# A minibinder on a Streptomyces acyl carrier protein

The starting design was an 82-residue minibinder that sat with its third and fourth helices against an acyl carrier protein from Streptomyces. All structures and outcomes here were computed, so each verdict reflects a predicted interface and not a measured affinity.

Target sequence: MSDPRPTHTPPASSATYTVICTALHETFGIDTAELHPDATFEELDVDSLALLEFALVMGERLGVTGETELRPGMTLAEATALVDTYSPAAHPTSAVTAASST

Starting design: SPSPAEKARRLLEKYKDSDDSKGLADEAIEVVEDYKRRVRAAGGDGAEAMVAWLDALKRGIKDYRGDIKELRRAVRILLRYA

Predicted structure:
């Protein structure tokens, strides 16, 4: 059961993490068995160009702006945490200053 | 005049069997600049973020200028989201 909380490290079962994994599977065909919080985009063969595409998918599905800086060396857990800082509807504590930009 | 998506589709057809990565990159950059103009003209929330994204795509196109497969992929992304 998820409550609003001060930790910004999301659990593997968080709603944001699930959306990221579903989007990776649907966008790039990545086997869900390969999707775990410690995997990097680079290990999943998601390069810089694919991350540009993925940033748009995340903006559309999670309502975040396109200023999220996803990098190939970032883990799925780190990406989840970054996206959560820009998703005030899903994570009220980290987004207390949430304008939809910056 | 054709939309940015229609321009991207025409580029994919024009270059589908080509090795001319410099030509594709040059034309793809022109399509990106046209899309940036249209995004700016429409305005609204998210226009600034979309322009920044298009600038990042343009940087990628310049970095891939010797790799026709990656350039076609960049144009496909533009087609899908324009």
């Amino acid at each position: 059961m998820s409550d609003p909380r001060p930790t910004h490290t999301p659990p593997a079962s968080s709603a944001t993490y699930t959306v990221i994994c579903t989007a990776l599977h649907e966008t790039f065909g990545i086997d869900t068995a390969e999707l775990h919080p410690d995997a990097t985009f680079e290990e999943l063969d998601v390069d810089s160009l694919a991350l540009l595409e993925f940033a748009l998918v995340m903006g559309e599905r999670l309502g975040v702006t396109g200023e999220t800086e996803l990098r190939p060396g970032m883990t799925l857990a780190e990406a989840t945490a970054l996206v959560d800082t820009y998703s005030p509807a899903a994570h009220p504590t980290s987004a207390v200053t949430a304008a939809s930009s910056t | 005049s054709p939309s940015p998506a229609e321009k991207a589709r025409r580029l994919l057809e024009k270059y589908k069997d080509s090795d001319d990565s410099k030509g594709l990159a040059d034309e793809a950059i022109e399509v990106v600049e046209d899309y940036k103009r249209r995004v700016r003209a429409a305005g609204g929330d998210g226009a600034e973020a979309m322009v920044a994204w298009l600038d990042a795509l343009k940087r990628g196109i310049k970095d891939y200028r010797g790799d026709i497969k990656e350039l076609r992929r960049a144009v496909r992304i533009l087609l899908r989201y324009a």

The binder covered a helical stretch of the target bearing Leu49, Leu52 and Leu56. From binder helix 3, Trp53, Ala56 and Tyr64 lay against these leucines, joined from helix 4 by Ala74, Ile77 and Tyr81. Alongside them, binder Arg73 formed a salt bridge with target Asp47, and binder Arg80 with target Glu53. Binder Glu70 sat near the like charge of target Asp47.

Each candidate was made from the best design so far, called the parent, and compared with it.

## Helix 3, the N-terminus and helix 4

Candidate 1 carried p.Trp53Leu. The tryptophan had rested on target Leu52 and Leu56 and hydrogen-bonded to the Leu52 backbone. The candidate came out behind in the prediction, and it could not be placed reliably on the target. Leucine lacks both the broad ring and its NH donor, and either loss may have mattered.

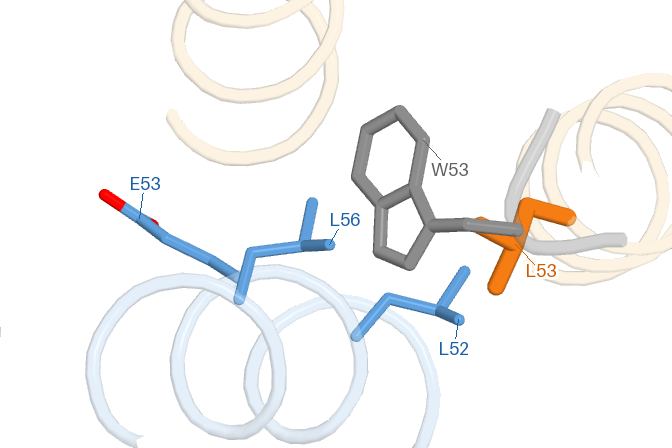
The p.Trp53Leu edit beside target Leu52, Glu53 and Leu56, with the old side chain gray, the new one orange and target residues blue. Here and below, any dashes link polar atoms that lie close in one sampled model; the discussion ignores those that don't recur across predictions.

In candidate 2, p.Ser3Asp changed an N-terminal loop residue that had no lasting contact with the target. The prediction put it about level with the parent, which was retained. The aspartate found no partner either, although the pose shifted: binder Arg73 left target Leu49, and binder Tyr81 lost its packing and hydrogen bond with target Glu53.

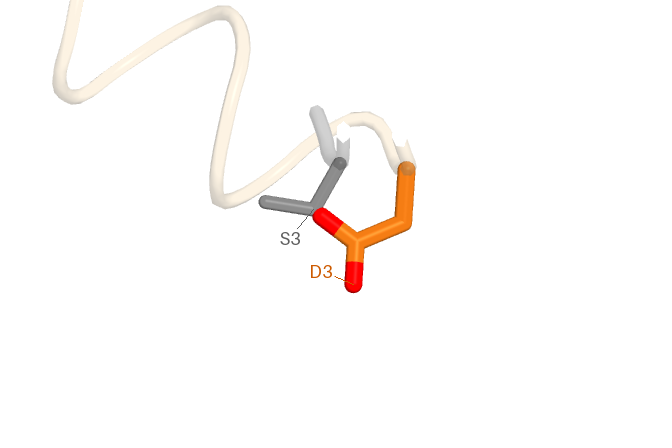
The p.Ser3Asp edit, with no target residue near enough to draw.

Candidate 3 made the edit p.Arg73Trp in helix 4, where arginine had paired with target Asp47 and leaned on Leu49. It fell behind the parent, and no dependable pose emerged. Arginine probably suited this spot by offering a charged tip to the acid and a hydrocarbon stem to the leucine, a combination tryptophan cannot supply.

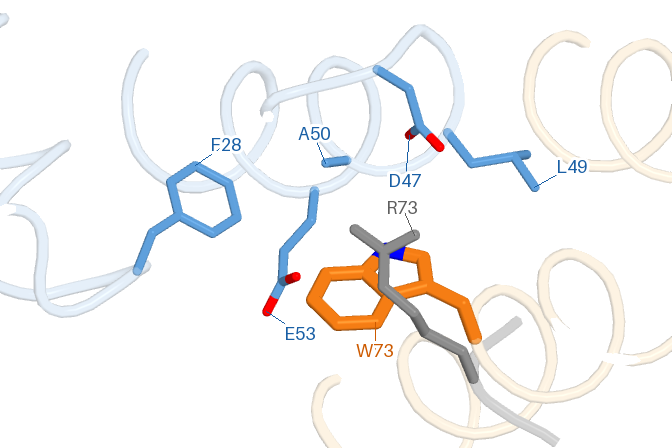
The p.Arg73Trp edit with target Phe28, Asp47, Leu49, Ala50 and Glu53.

## Around target Ser48 and Leu56

Candidate 4 combined p.Tyr64Arg and p.Tyr81Trp. Binder Tyr64 had touched target Leu49, while Tyr81 had lain against target Glu53 and Leu56, hydrogen-bonding to the glutamate. The pair came out ahead, and both edits passed into the new parent. Arg64 kept the leucine contact and added a hydrogen bond to target Ser48; Trp81 spread over target Leu56, Val57 and Glu60. A positive charge may have suited this acidic surface, but neither edit was tested alone.

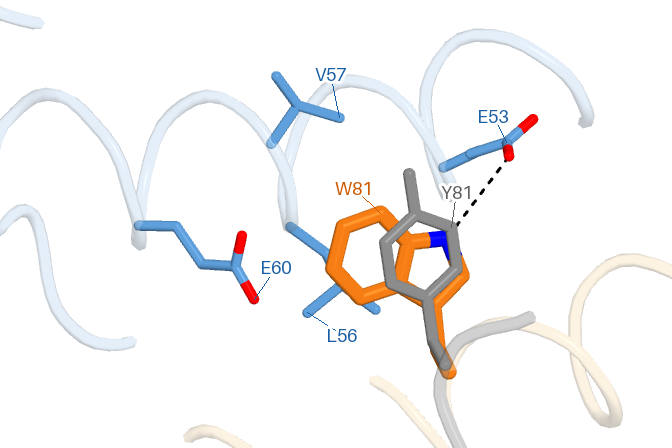
The p.Tyr81Trp edit with target Glu53, Leu56, Val57 and Glu60.

Candidate 5 introduced p.Gly60Glu in helix 3, where glycine had made no steady contact. This one also finished ahead and became the parent. Binder Glu60 hydrogen-bonded to target Ser48 and lay against both Ser48 and Leu49. It likely filled an empty space while giving the serine a partner, and replacing glycine may also have steadied the helix.

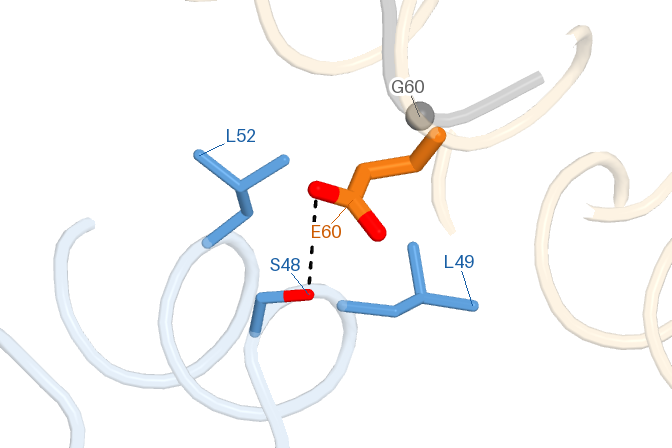
The p.Gly60Glu edit with target Ser48, Leu49 and Leu52.

With p.Trp81Ala, candidate 6 removed the ring that had covered target Leu56, Val57 and Glu60. The prediction placed it ahead, and the alanine was carried forward. Ala81 touched only target Leu56, which binder Arg80 now reached as well. A small residue may have let the end of helix 4 settle more comfortably, despite covering less of the target itself.

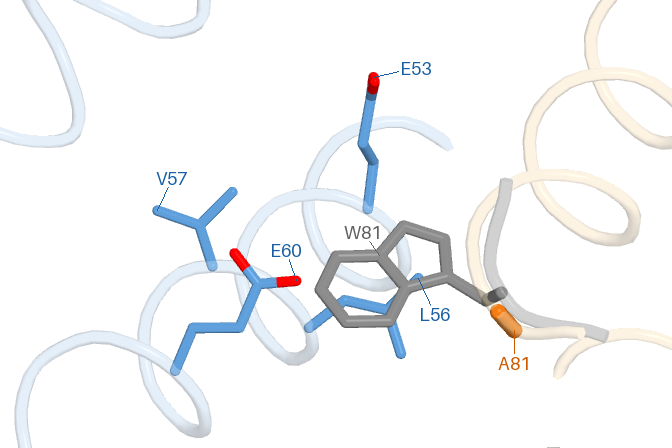
The p.Trp81Ala edit with target Glu53, Leu56, Val57 and Glu60.

Candidate 7, p.Glu60Val, replaced the binder glutamate that had hydrogen-bonded to target Ser48 and touched Ser48 and Leu49. It came out behind, so the glutamate stayed. Valine kept only the Leu49 contact, suggesting that reach and a polar tip for the serine were what made this position useful.

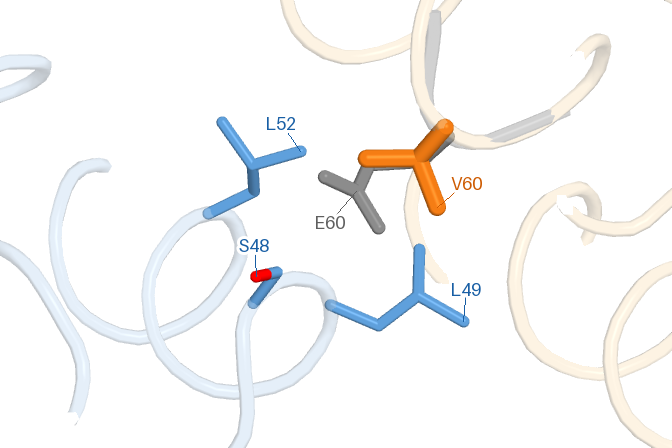
The p.Glu60Val edit with target Ser48, Leu49 and Leu52.

## The target-facing side of helix 4

Candidate 8 carried p.Ala74Leu, enlarging a residue that had sat against target Leu49. It ended far behind the parent. The leucine still met Leu49, but binder Glu60 moved from target Leu49 to Leu52, binder Ala56 lost target Leu52, and binder Glu70 drew away from target Asp47. The extra bulk probably disturbed a close fit, at a cost that separating the like charges did not repay.

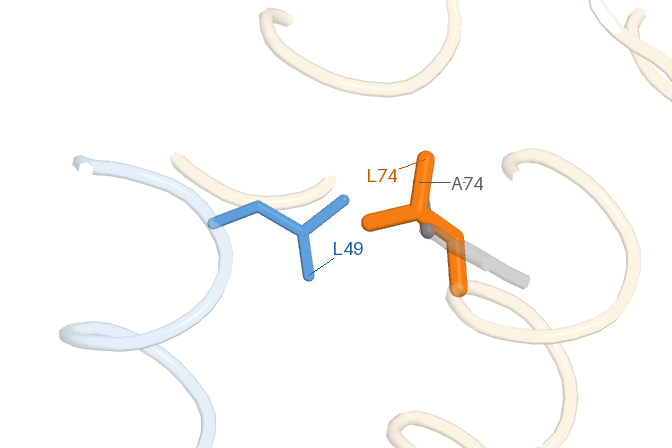
The p.Ala74Leu edit with target Leu49.

In candidate 9, p.Ala81Arg replaced the alanine resting on target Leu56. The parent stayed ahead. Arginine touched the same leucine and gained no salt bridge, so it seemingly brought length and charge to a spot with no use for them.

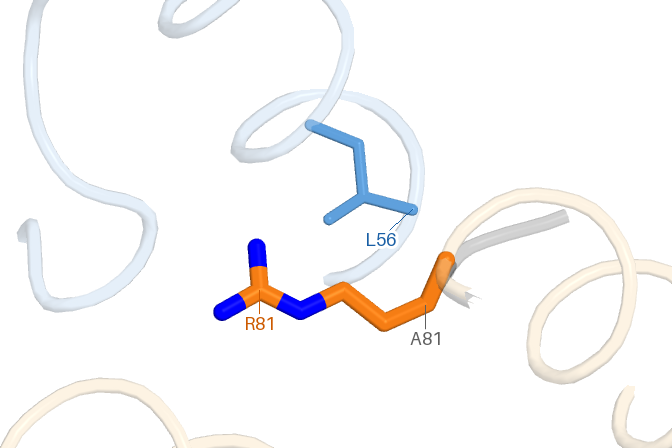
The p.Ala81Arg edit with target Leu56.

## Helix 3 and the loop before it

Candidate 10 placed p.Asp45Pro in a binder loop, at a position with no persistent target contact. The outcome was essentially unchanged, and the edit was not kept. Proline likewise stayed out of the interface, and the loop appeared to tolerate its rigidity.

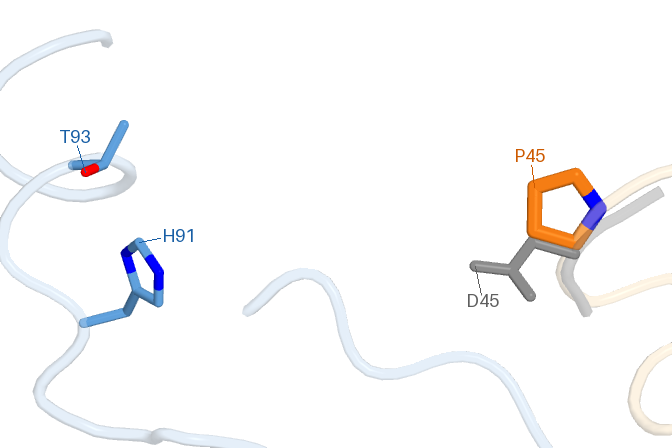
The p.Asp45Pro edit with target His91 and Thr93.

Candidate 11 carried p.Leu57Phe, at a helix 3 position that touched target Leu52 in the parent. The two designs ran about even, and leucine remained. Phenylalanine reached target Leu49 as well as Leu52, so there seemed to be room for a larger hydrophobic residue but no reward for it.

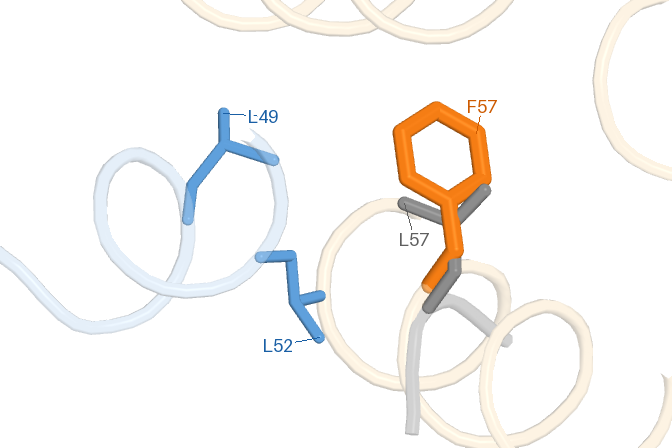
The p.Leu57Phe edit with target Leu49 and Leu52.

## Charged positions around the leucine patch

Candidate 12 joined p.Ala56Lys with p.Arg64Lys. Binder Ala56 had touched target Leu52, and Arg64, still against target Leu49, by now formed a salt bridge with Asp47. The prediction put this candidate behind. Lys56 kept its leucine contact and paired with target Glu67, whereas Lys64 held Leu49 without the Asp47 bridge. The lost bridge may have been worth more than the new one, though the edits were not separated.

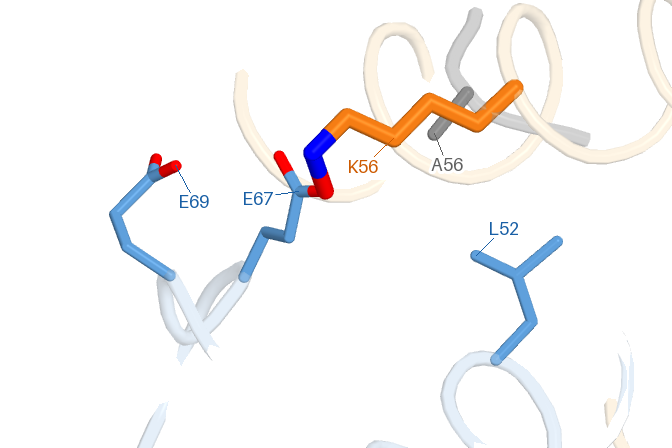
The p.Ala56Lys edit with target Leu52, Glu67 and Glu69.

Candidate 13 paired p.Leu57Arg with p.Arg73Glu. The leucine had met target Leu52, and the arginine had engaged target Asp47 and Leu49. The candidate came out far behind, with no trustworthy placement on the target. One edit put a charge against the hydrophobic patch and the other set an acid opposite an acid; either or both could have been responsible.

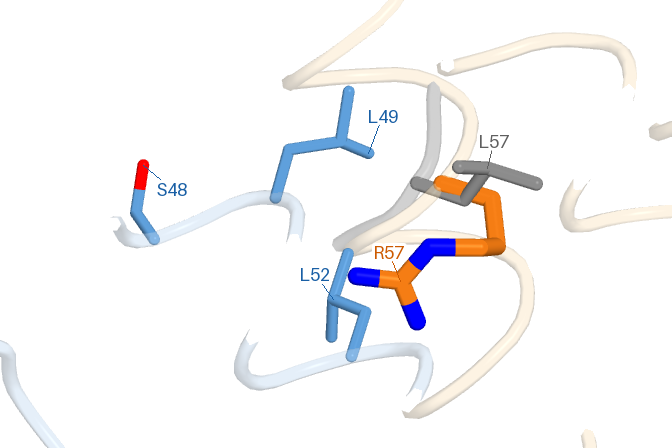
The p.Leu57Arg edit, laid onto the parent's pose, with target Ser48, Leu49 and Leu52.

Candidate 14 carried p.Glu60Arg and p.Arg80Ser. Binder Glu60 had contacted target Ser48 and Leu49, while Arg80 had bridged to target Glu53 and lain on Leu56. It too trailed the parent by a wide margin. Its pose was too uncertain to read contacts from, but giving up the serine's acidic partner together with a salt bridge was a plausible cause.

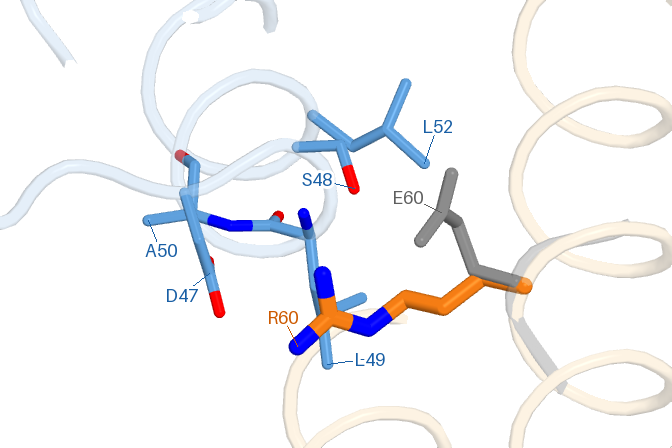
The p.Glu60Arg edit, laid onto the parent's pose, with target Asp47, Ser48, Leu49, Ala50 and Leu52.

## Helix 2 and the loop after it

Candidate 15 combined p.Ser21Ala in helix 2 with p.Asp45Gly in the loop, where neither original residue had held a target contact. It came out roughly level, leaving the parent in place. The replacements made no stable contacts either, which likely explained the indifference.

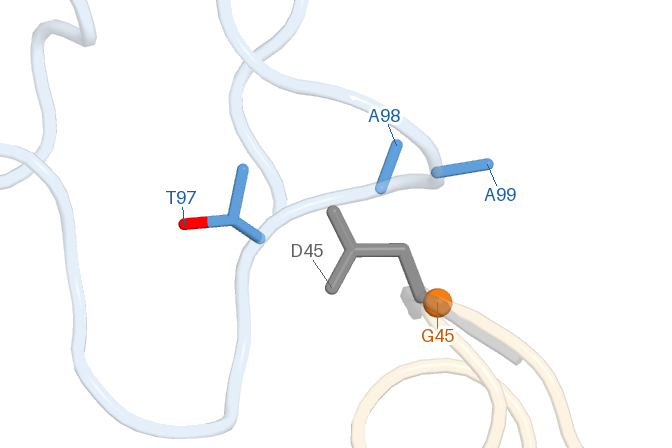
The p.Asp45Gly edit, with the parent laid onto the new pose, near target Thr97, Ala98 and Ala99.

In candidate 16, p.Tyr35Val altered another helix 2 residue without a regular partner on the target. The prediction scarcely distinguished it from the parent, and tyrosine was retained. Valine also stayed clear of the interface; binder Trp53 picked up target Thr68, to no evident benefit.

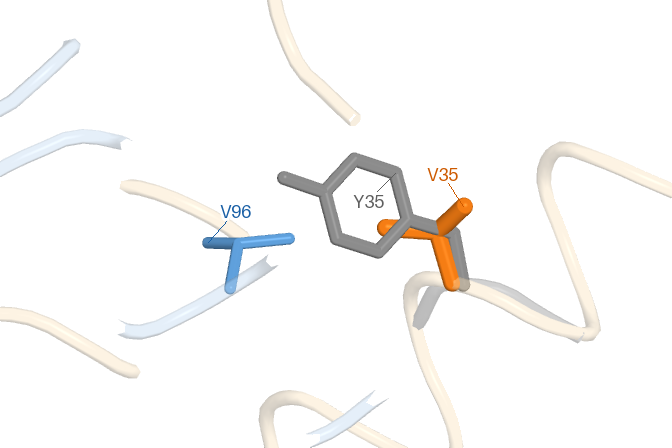
The p.Tyr35Val edit, with the parent laid onto the new pose, near target Val96.

## Helix 4 over target Glu53 and Leu56

Candidate 17 applied p.Ala81Val to the alanine on target Leu56. It finished behind the parent. Valine kept that contact, and binder Trp53 again reached target Thr68. Like tryptophan and arginine, valine may have been too large here, and its branched side chain is also less suited to a helix.

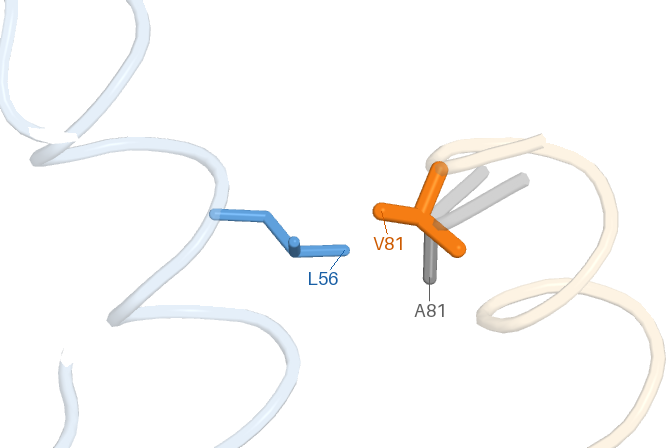
The p.Ala81Val edit with target Leu56.

Candidate 18, p.Ile77Val, shortened a side chain lying across target Leu49 and Glu53. The result was a near tie, and isoleucine stayed. Valine preserved both contacts, so the extra carbon apparently contributed little.

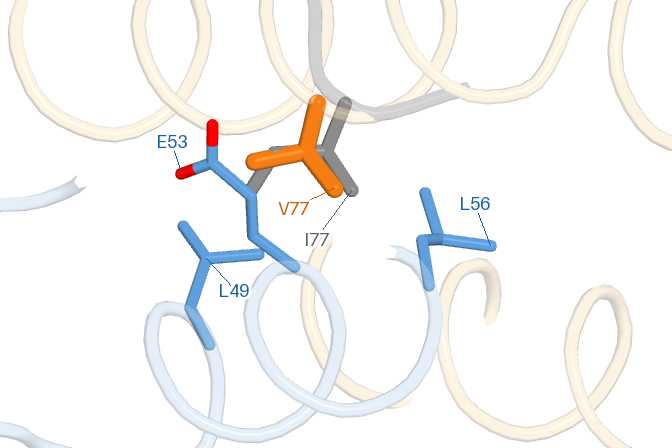
The p.Ile77Val edit with target Leu49, Glu53 and Leu56.

Candidate 19 brought together p.Ile77Tyr and p.Arg80Gln. The isoleucine had touched target Leu49 and Glu53, and the arginine had paired with Glu53 and rested on Leu56. The candidate came out behind. Tyr77 kept the old contacts, adding target Ala50 and a hydrogen bond to Glu53, and binder Ala49 reached target Thr65. Gln80 touched target Glu53 and Leu56 but could form no salt bridge. The lost charge pair or the tyrosine's bulk may have outweighed the additions.

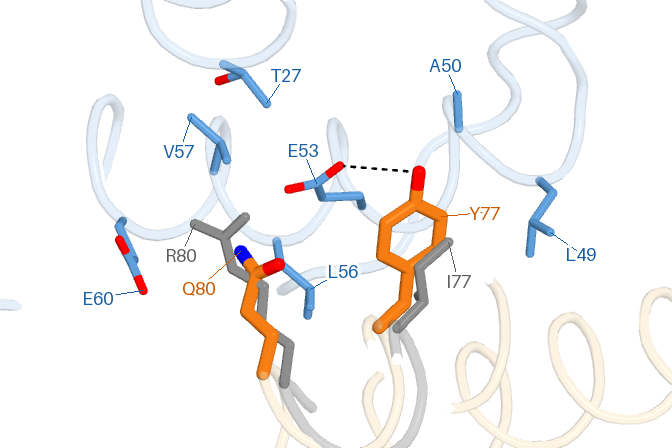
The p.Ile77Tyr and p.Arg80Gln edits among target residues including Leu49, Ala50, Glu53 and Leu56.

## The whole interface

The best design overall was candidate 6, which differed from the start by p.Gly60Glu, p.Tyr64Arg and p.Tyr81Ala. It came out far ahead of the starting design, and its interface was predicted with confidence.

Final design: SPSPAEKARRLLEKYKDSDDSKGLADEAIEVVEDYKRRVRAAGGDGAEAMVAWLDALKREIKDRRGDIKELRRAVRILLRAA

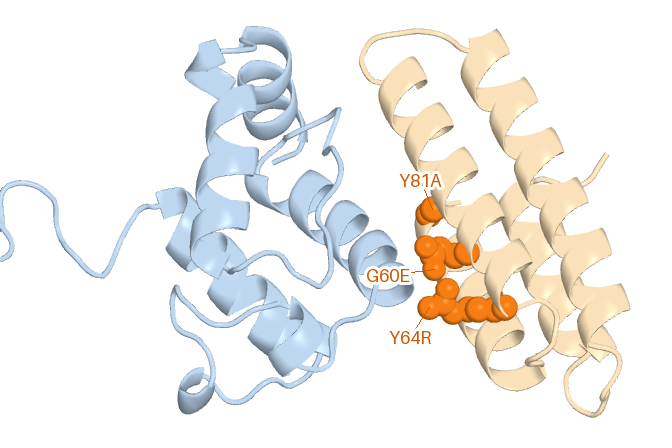
The final complex, with the target pale blue, the binder pale orange and side chains that differ from the start as orange spheres.

The predictions favored a close hydrophobic fit over target Leu49, Leu52 and Leu56. On the binder, that meant tryptophan at 53, with its hydrogen bond to the target backbone, and nonpolar residues at 57 (leucine or phenylalanine) and 77 (isoleucine or valine). Alanine was preferred at 74 and 81.

Around that patch, they favored binder Glu60 facing target Ser48, and arginines facing the target's acids: binder Arg64 and Arg73 for Asp47, and Arg80 for Glu53. The evidence for positions 64 and 80 came only from paired edits.

The changes to avoid, by these predictions, were added bulk at binder positions 74 and 81, loss of the Trp53 ring or the Glu60 hydrogen bond, and probably loss of the arginine salt bridges or a charge at 57. Edits away from the interface made little difference, and extra contacts alone did not reliably put a candidate ahead.